User: The target is a CBS domain-containing protein, and the sequence used here may be only one domain of it.
Target sequence: MKSRTSRRVKDVMSSTYAIVDGLMTVEEAIGIARAKEVKALIVNRRHSDDEFGVVLMNDIAKKVLAQNRSPARTNVYEIMSKPALCVSPEMNVKYCARLFERFGISRAPVVFEGEVMGMVSYNNIVIKGMVLDSTQ
The starting binder is a minibinder of 81 residues.
Starting binder sequence: MDEFERKLELIDKLTKKFLRRWRGGDPHKAFREYLEEKREELGDIADDDGAFDEETLLHVIRYAFEEHLEAREEEEDEEEE

Computed backbone of the complex, before any changes:
């Protein structure tokens, strides 16, 4: 029965995540990402009818640094991906991985009843869920 | 084709069908209204077998919608030469 507990997103997701505001500067957001040691930031909804966003560290590299823009003068909302593709903590990791493949993404916020529970990535699925993969 | 792939294809068809009908105006508002009209069809896609619950289905549909909307806008930009 050990393989069942590693089959769901909640079993492999990272509970270490960071939520930032879209009006925050990229410089401030980098500081939070460094302090929390996360590779992506969740951008909070502005209200209950709004969508979450996501900023990857490579988005900052591509959209700010490569464009010779100032992190201190660029806001998170200017470079974020929104809407974020969010997944359920109850989703089977196999389906989560297939969803990532379908949409060309490598990580997603884990959301339950409108609340962020964590972040899941391919790396999480492989490292923590490899019992499921090895049993194919 | 397995059941999960069939659900992904249904999601794609639903979003593309909306975009063929959309006559202008705020596409996000119109799409929300469209999803309400399709409530039964969405319920048939959602289930409790570890794939799509209702909340996740909506996240996936909204992401797919933005993907298709963005692709349409890029095609229009390329035509403007």
């Amino acid at each position: 029965m050990k393989s069942r507990t590693s089959r769901r997103v909640k079993d492999v997701m990272s509970s270490t995540y960071a939520i930032v505001d879209g009006l925050m500067t990229v410089e401030e957001a980098i500081g939070i990402a460094r302090a929390k040691e996360v590779k992506a930031l969740i951008v909070n909804r502005r209200h209950s009818d709004d969508e979450f966003g996501v900023v990857l560290m490579n988005d900052i590299a591509k959209k700010v640094l490569a464009q010779n823009r100032s992190p201190a003068r660029t806001n998170v909302y200017e470079i974020m991906s929104k809407p974020a593709l969010c997944v359920s903590p109850e989703m089977n990791v196999k389906y989560c991985a297939r969803l990532f493949e379908r949409f060309g993404i490598s990580r997603a916020p884990v959301v339950f009843e409108g609340e962020v529970m964590g972040m899941v990535s391919y790396n999480n699925i492989v490292i923590k869920g490899m019992v499921l993969d090895s049993t194919q | 084709m397995d059941e999960f792939e069939r659900k992904l294809e249904l999601i794609d068809k639903l979003t593309k069908k909306f975009l063929r009908r959309w006559r202008g105006g705020d596409p996000h508002k119109a799409f929300r209204e469209y999803l309400e009209e399709k409530r039964e069809e969405l319920g048939d896609i959602a289930d409790d077998d570890g794939a799509f619950d209702e909340e996740t289905l909506l996240h996936v549909i909204r992401y797919a919608f933005e993907e298709h909307l963005e692709a349409r806008e890029e095609e229009e930009d390329e035509e403007e030469e």
Every structure and binding effect discussed here is computed by a model, not measured in a laboratory. The first step pairs phenylalanine 4 to arginine with glutamate 67 to glycine. Does this pair reduce binding to the target?

Model: In the parent sequence, the binder's Phe4, on helix 1, packs against the target's Tyr95, Arg98 and Leu99. The binder's Glu67, on helix 3, forms a salt bridge with the target's Arg102 and lies against its Phe103. Yes, the pair is predicted to reduce binding, and by a large margin. The model cannot settle where either new side chain sits. A likely reason is that Arg4 swaps an aromatic ring for a positive charge close to the target's Arg98, while Gly67 has no side chain to replace the lost acid. The two effects can't be separated here. The parent sequence stays as it was.

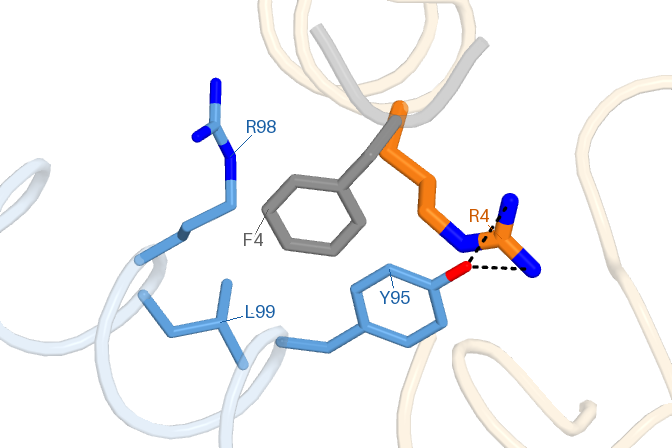
Phenylalanine 4 to arginine beside the target's Tyr95, Arg98 and Leu99, with the old side chain in gray, the new one in orange and the target's residues in blue. Each close-up shows one of several predicted models, with close polar atoms joined by dashes; the description keeps to bonds found in a majority of the models.

User: Next, alanine 51 to asparagine with glutamate 66 to valine. Is this pair expected to be affinity-enhancing or affinity-reducing?

Model: Ala51 sits in the binder's loop before helix 3 and touches the target's Tyr95. Glu66, on helix 3, rests on the target's Pro83. The pair is expected to be neither. Asn51 keeps the Tyr95 contact and its side chain adds a hydrogen bond to the backbone of the target's Asn92, while Val66 still covers Pro83. Nearby, however, the binder's Gly50 gives up its own backbone hydrogen bond with Asn92 for one to the target's Ser88, and the binder's Phe52 loses the target's Leu99. Gains and losses may simply offset each other. Neither mutation is carried forward.

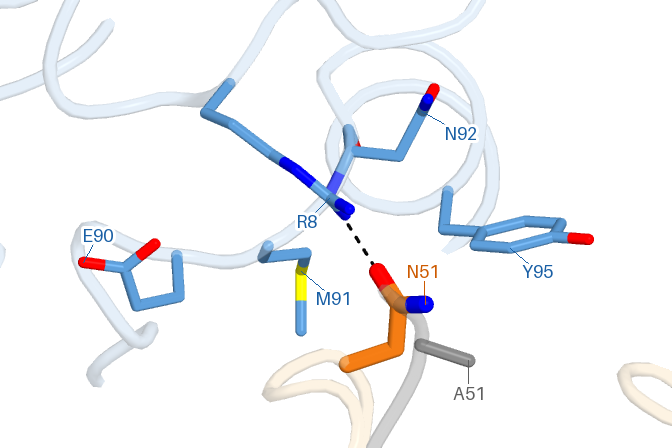
Alanine 51 to asparagine, with the target's Asn92 and Tyr95 among the residues drawn.

User: Were the binder to carry glutamate 66 to leucine and glutamate 67 to lysine, how would it fare against the target relative to the parent sequence?

Model: These are the same two helix 3 positions: Glu66 against the target's Pro83, and Glu67 paired with Arg102 and packed on Phe103. Likely worse than the parent sequence. Leu66 keeps its place on Pro83, but Lys67 finds no lasting partner on the target, and Phe52 again loses Leu99. The charge reversal at 67 is a plausible cause, since lysine and the target's Arg102 are both positive. The parent sequence is unchanged.

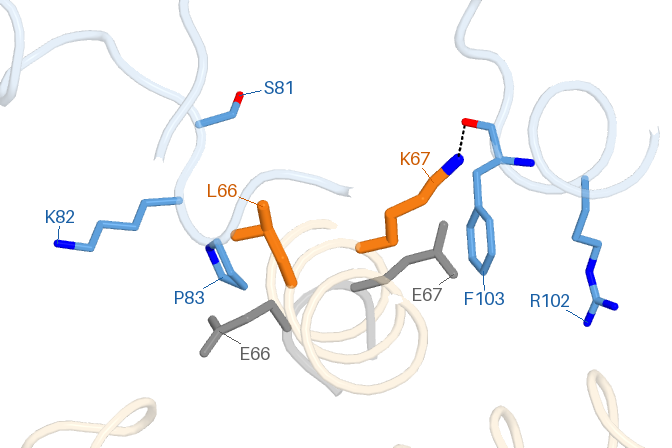
Glutamate 66 to leucine and glutamate 67 to lysine, near the target's Pro83, Arg102 and Phe103.

User: Now alanine 51 to methionine with histidine 59 to tyrosine. Is the variant predicted to strengthen or weaken binding to the target?

Model: Ala51 touches the target's Tyr95, and His59, on helix 3, packs on the target's Cys86. The variant is predicted to strengthen binding. Met51 still lies on Tyr95, while Tyr59 keeps Cys86 and extends to the target's Val87 and Val111. The binder's Thr56 also picks up the target's Met91. Some contacts go: Phe52 with Leu99, and a hydrogen bond from Glu55 to the backbone of the target's Gly114. The likely benefit is that both new side chains are larger and can cover more of a mostly nonpolar surface, though the share due to each is unknown. Met51 and Tyr59 both join the parent sequence.

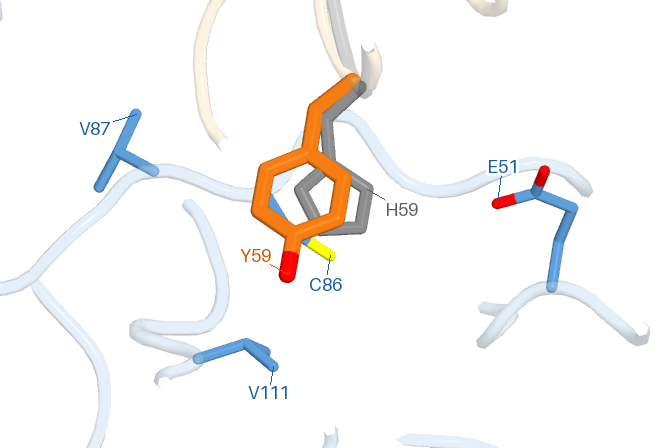
Histidine 59 to tyrosine, with the target's Cys86, Val87 and Val111 close by.

User: On that new parent sequence, take threonine 15 to isoleucine with glutamate 66 to glutamine. Does this pair reduce binding to the target?

Model: Thr15, on helix 1, has no steady contact with the target, and Glu66 packs on the target's Pro83. No, the pair is predicted to increase binding. Yet Ile15 still touches nothing on the target, and Gln66 rests on Pro83 just as glutamate did. Elsewhere, Thr56 gains a hydrogen bond to the side chain of the target's Ser88, while the binder's Asp12 loses its salt bridge with Arg102. These contacts don't clearly explain the gain. Ile15 and Gln66 are both carried forward, alongside Met51 and Tyr59.

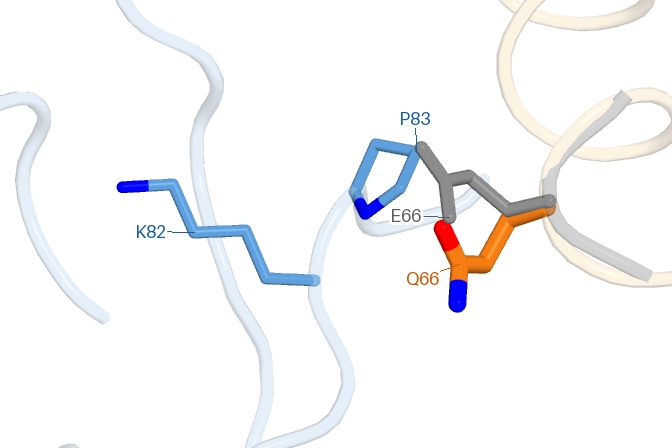
Glutamate 66 to glutamine beside the target's Lys82 and Pro83.

User: Aspartate 2 to valine with glutamate 5 to glutamine: is this pair expected to be affinity-enhancing or affinity-reducing?

Model: Asp2, near the start of the binder, forms a salt bridge with the target's Arg98. Glu5, on helix 1, now only grazes that same arginine. The pair is expected to be affinity-reducing. Neither Val2 nor Gln5 holds a steady contact with the target. The probable reason is charge: two acids beside a positive residue have become neutral. Asp2 had the firmer contact, but the step does not test it alone. Both acids stay in the parent sequence.

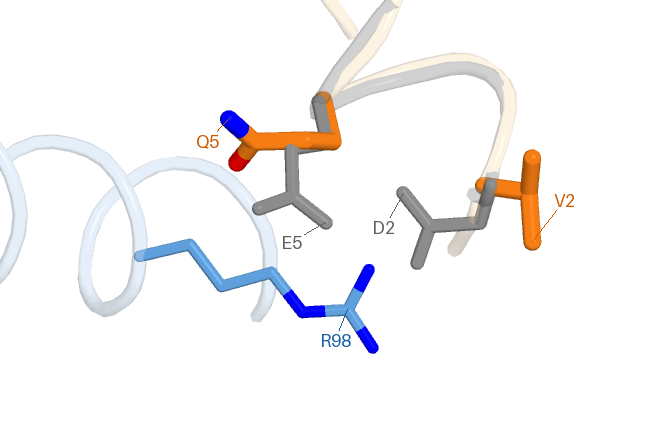
Aspartate 2 to valine and glutamate 5 to glutamine, near the target's Arg98.

User: Were the binder to carry glycine 50 to alanine and glutamate 55 to aspartate, how would it fare relative to the parent sequence?

Model: Gly50, in the loop, shares a backbone-to-backbone hydrogen bond with the target's Asn92. Glu55, at the start of helix 3, uses its side chain to hydrogen-bond the backbone of the target's Glu113. Likely on par with the parent sequence. Ala50 keeps the bond to Asn92, as might be expected when the backbone makes it. Asp55, one carbon shorter than glutamate, has only a faint contact with Glu113, a loss that seems tolerable here. The parent sequence is kept.

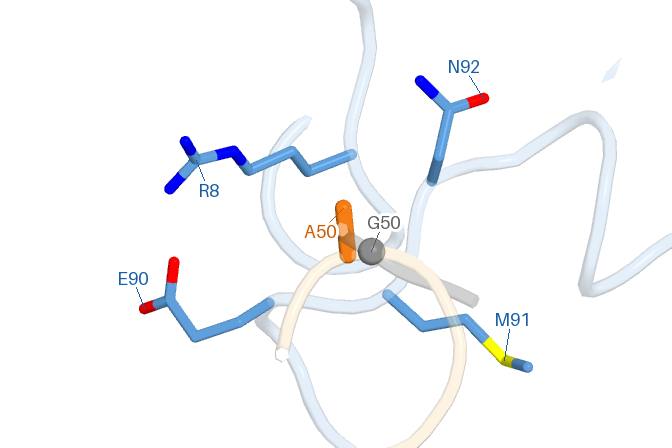
Glycine 50 to alanine, with the target's Asn92 among the residues drawn.

User: Is the variant with glutamate 55 to isoleucine and glutamate 67 to aspartate predicted to strengthen or weaken binding to the target?

Model: Glu55 has that hydrogen bond to the backbone of Glu113, and Glu67 in the current parent sequence packs on the target's Phe103. The variant is predicted to weaken binding. Neither Ile55 nor Asp67 keeps a steady contact. Isoleucine's side chain cannot form hydrogen bonds, and aspartate is shorter than glutamate, so both changes may contribute. Neither is adopted.

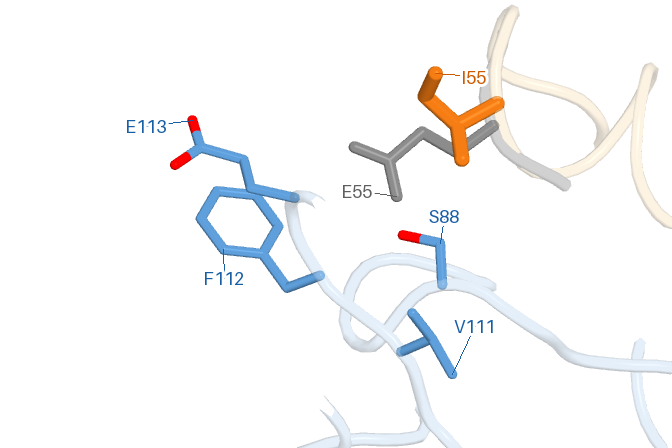
Glutamate 55 to isoleucine, near the target's Phe112 and Glu113.

User: Next, phenylalanine 4 to glutamine with methionine 51 to isoleucine. Does this pair reduce binding to the target?

Model: Phe4 packs on the target's Tyr95, Arg98 and Leu99, and Met51 also lies on Tyr95. Yes, it is predicted to reduce binding, by a large margin. Gln4 gains a hydrogen bond to the backbone of Tyr95 but loses Arg98 and Leu99, while Ile51 still touches Tyr95. The binder's Leu8 and Phe52 pick up new contacts that evidently do not compensate. Losing the aromatic ring at position 4 is the likelier cause, though Ile51 can't be cleared. The parent sequence keeps Phe4 and Met51.

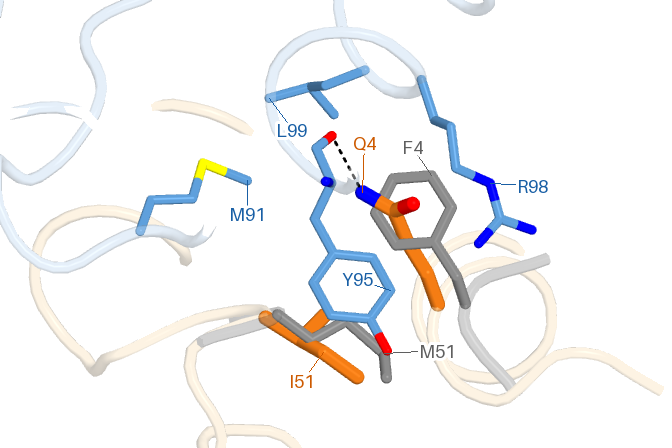
Phenylalanine 4 to glutamine and methionine 51 to isoleucine, around the target's Tyr95, Arg98 and Leu99.

User: Aspartate 53 to asparagine with tyrosine 59 to methionine: expected to be affinity-enhancing or affinity-reducing?

Model: Asp53, in the loop, hydrogen-bonds the target's Ser88, and Tyr59 packs on Cys86, Val87 and Val111. The pair is expected to be neither. Asn53 keeps the bond to Ser88, and Met59 covers the same three target residues. Both replacements seem able to do the old jobs: asparagine is still polar, and methionine is still long and largely nonpolar. With no gain predicted, the parent sequence stands.

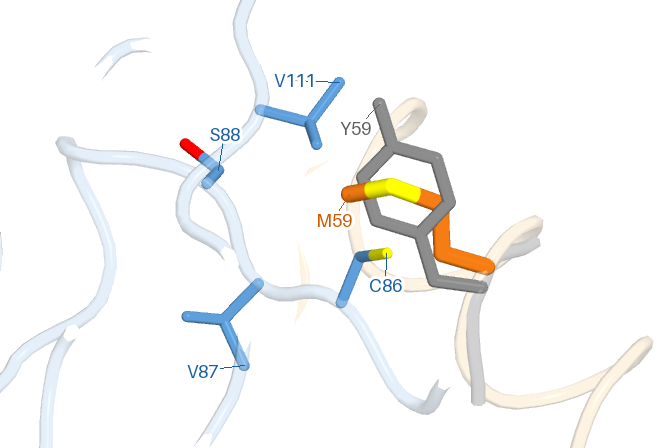
Tyrosine 59 to methionine, with the target's Cys86, Val87 and Val111 among the residues drawn.

User: Were the binder to carry glycine 50 to phenylalanine and tyrosine 63 to lysine, how would it fare relative to the parent sequence?

Model: Gly50 has its backbone bond with Asn92. Tyr63, on helix 3, packs on the target's Leu85 and Phe103. Likely on par with the parent sequence. Phe50 retains the backbone bond and adds packing on the target's Arg8. Lys63 gives up Leu85 but stays on Phe103, and its side chain hydrogen-bonds the backbone of Pro83. The new contacts may balance what is lost. Neither mutation is taken up.

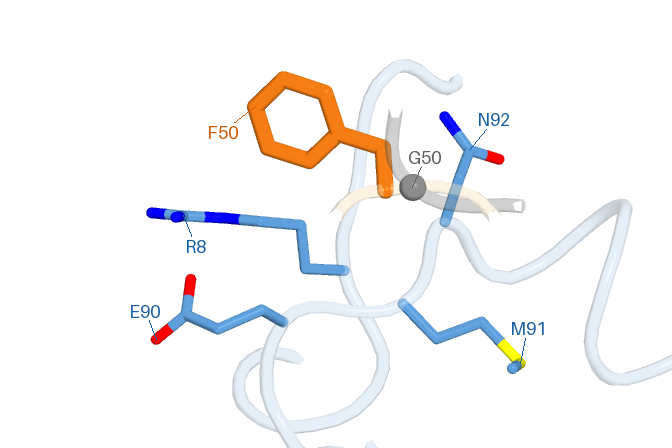
Glycine 50 to phenylalanine, with the target's Arg8 and Asn92 among the residues drawn.

User: Is the variant with methionine 51 to tryptophan and threonine 56 to isoleucine predicted to strengthen or weaken binding to the target?

Model: Met51 packs on Tyr95. Thr56, on helix 3, hydrogen-bonds both the backbone and the side chain of the target's Ser88 and packs on its Met91. The variant is predicted to weaken binding, and strongly. Trp51 touches Tyr95 and adds Leu99, but Ile56 is left with packing alone, on Ser88 and Met91. The binder's Asp53 loses its bond to Ser88 as well. Isoleucine's lack of a polar group probably matters, although the bulk of Trp51 may also do harm. The parent sequence is retained.

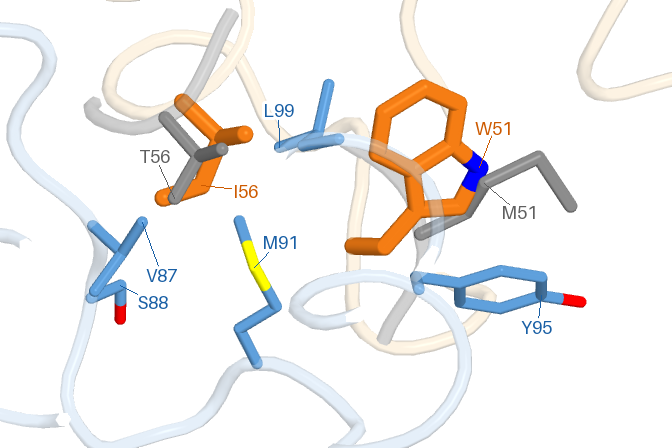
Threonine 56 to isoleucine and methionine 51 to tryptophan, near the target's Ser88, Met91, Tyr95 and Leu99.

User: Phenylalanine 4 to asparagine with tyrosine 59 to aspartate: does this pair reduce binding to the target?

Model: Phe4 covers Tyr95, Arg98 and Leu99, and Tyr59 covers Cys86, Val87 and Val111. Yes, a large reduction is predicted. Asn4 makes only slight contact with Tyr95 and Arg98, and Asp59 reaches Cys86 alone. Two aromatic side chains have given way to small polar or charged ones, which probably suit these largely nonpolar patches poorly. How the damage divides between them is unknown. Both aromatics remain in the parent sequence.

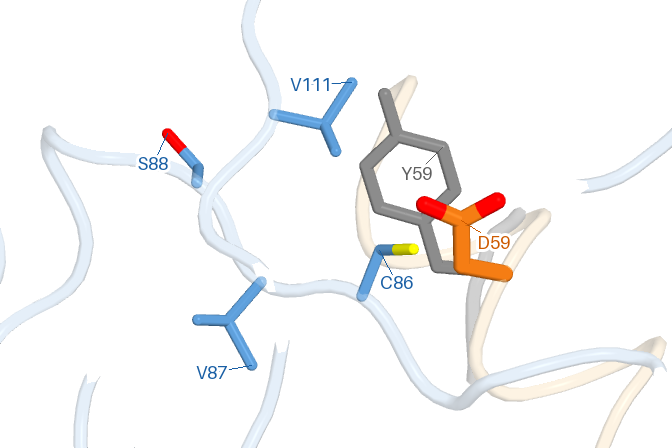
Tyrosine 59 to aspartate, with the target's Cys86, Val87 and Val111 among the residues drawn.

User: Is methionine 51 to asparagine with glutamate 55 to aspartate expected to be affinity-enhancing or affinity-reducing?

Model: Met51 lies on Tyr95, and Glu55 hydrogen-bonds the backbone of Glu113. The pair is expected to be affinity-reducing. Asn51 still touches Tyr95, but Asp55 has no steady contact. The same change at 55 was tolerated beside Ala50, so replacing methionine with a smaller, polar residue may be the costlier part. That is a comparison between pairs, not an isolated test. The parent sequence does not change.

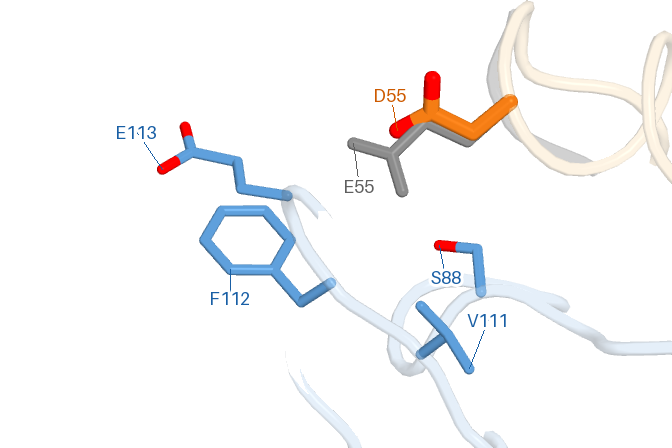
Glutamate 55 to aspartate, near the target's Phe112 and Glu113.

User: Were the binder to carry tyrosine 59 to valine and tyrosine 63 to methionine, how would it fare relative to the parent sequence?

Model: Tyr59 packs on Cys86, Val87 and Val111, and Tyr63 on Leu85 and Phe103. Likely worse than the parent sequence. Met63 keeps both of its target contacts, but Val59 loses all three of its own and touches Leu85 instead. Valine is probably too small to fill tyrosine's place, whereas the longer methionine managed it in an earlier step. Both tyrosines stay.

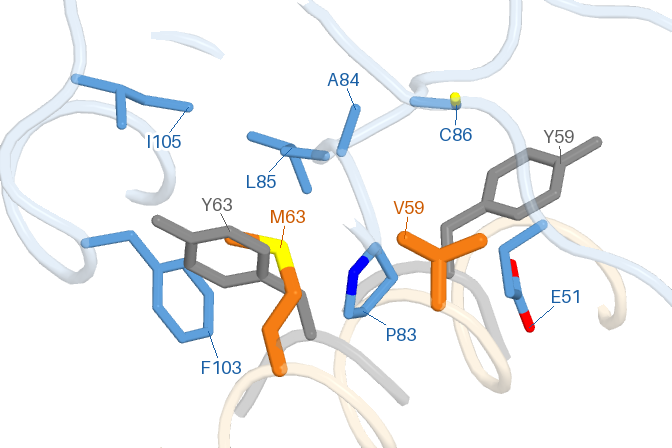
Tyrosine 59 to valine and tyrosine 63 to methionine, with the target's Leu85, Cys86 and Phe103 among the residues drawn.

User: Is the variant with leucine 10 to alanine and lysine 13 to glutamate predicted to strengthen or weaken binding to the target?

Model: Both residues are on helix 1, and neither has a steady contact with the target. Neither; predicted binding stays about the same. Ala10 and Glu13 don't touch the target either, which fits the result. Thr56 does lose its bond to the side chain of Ser88, but that bond also vanished in other variants that held level, so its loss alone says little. The parent sequence is kept.

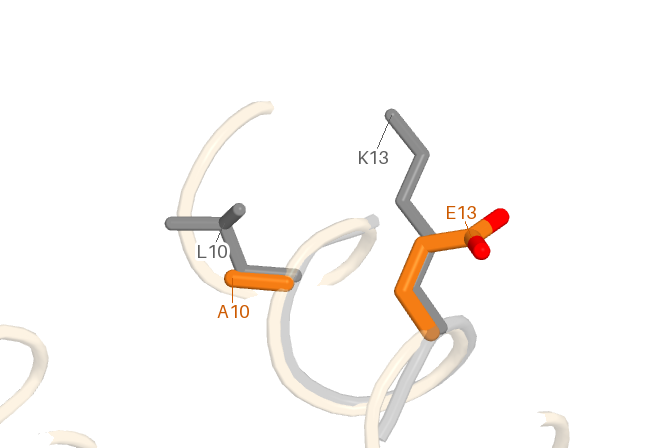
Leucine 10 to alanine and lysine 13 to glutamate, with no target residue close enough to be drawn.

User: Leucine 8 to phenylalanine with glutamate 67 to aspartate: does this pair reduce binding to the target?

Model: Leu8, on helix 1, packs on the target's Arg102, and Glu67 on its Phe103. Yes, it is predicted to reduce binding. Phe8 actually touches more, reaching Leu99, Arg102 and Phe103, and Asp12 regains its salt bridge with Arg102. Asp67, though, only skims Phe103. The shorter acid may be part of the problem, as it also appeared in an earlier weakened pair, but the contacts don't settle the matter. Leu8 and Glu67 stay.

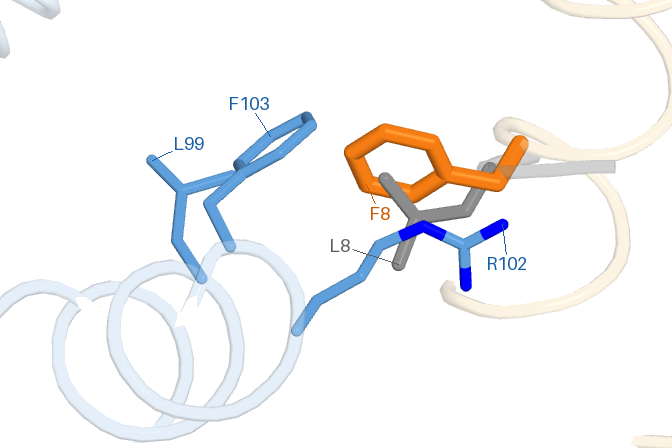
Leucine 8 to phenylalanine, near the target's Leu99, Arg102 and Phe103.

User: Which design is the overall best, and what does this target want from a binder?

Model: The best is the parent sequence as it now stands: the starting binder with threonine 15 to isoleucine, alanine 51 to methionine, histidine 59 to tyrosine and glutamate 66 to glutamine. It is predicted to bind better than the start.
Final binder sequence: MDEFERKLELIDKLIKKFLRRWRGGDPHKAFREYLEEKREELGDIADDDGMFDEETLLYVIRYAFQEHLEAREEEEDEEEE

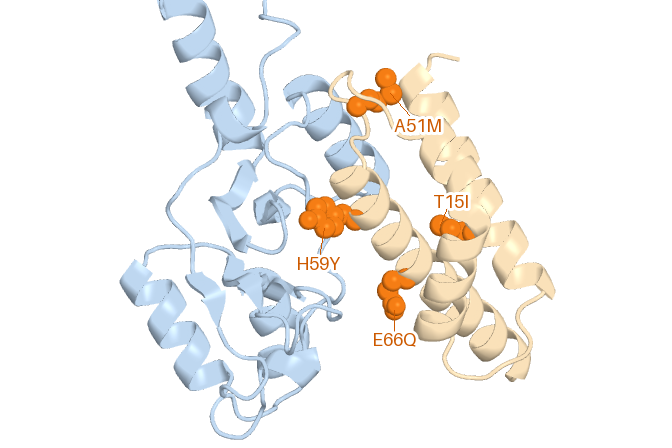
The whole final complex, with the target in pale blue, the binder in pale orange and the side chains that differ from the start as orange spheres.

User: And the lessons, position by position?

Model: The predictions favor a large aromatic at position 4, over the target's Tyr95, Arg98 and Leu99. Arginine, glutamine and asparagine there all came with large predicted losses, though always beside a second mutation. Position 59 favors a long, mostly nonpolar side chain over Cys86, Val87 and Val111: tyrosine serves, methionine appears to match it, and pairs with valine or aspartate fare worse.

At 51, methionine sits well on Tyr95. Isoleucine, tryptophan and asparagine in its place all appeared in weakened pairs, so their own effects remain uncertain. Threonine 56 is worth keeping for its hydrogen bonds to Ser88, on the evidence of one confounded step.

Around the target's Arg98 and Arg102, acids look preferable. Neutralizing 2 and 5 together is predicted to hurt, and every pair that altered Glu67 did worse, even when aspartate kept the charge. Avoid adding positive charge there.

Other positions seem more forgiving. Gly50 bonds through its backbone and appears to accept alanine or phenylalanine, asparagine can stand in at 53, and 63 seems to allow lysine. Glu55 is less clear, since aspartate held level in one pair and not in another. At 66, several side chains rest on Pro83, so contact alone does not rank them. More contact is not automatically better, either: Phe8 touched more of the target in a variant predicted to be weaker.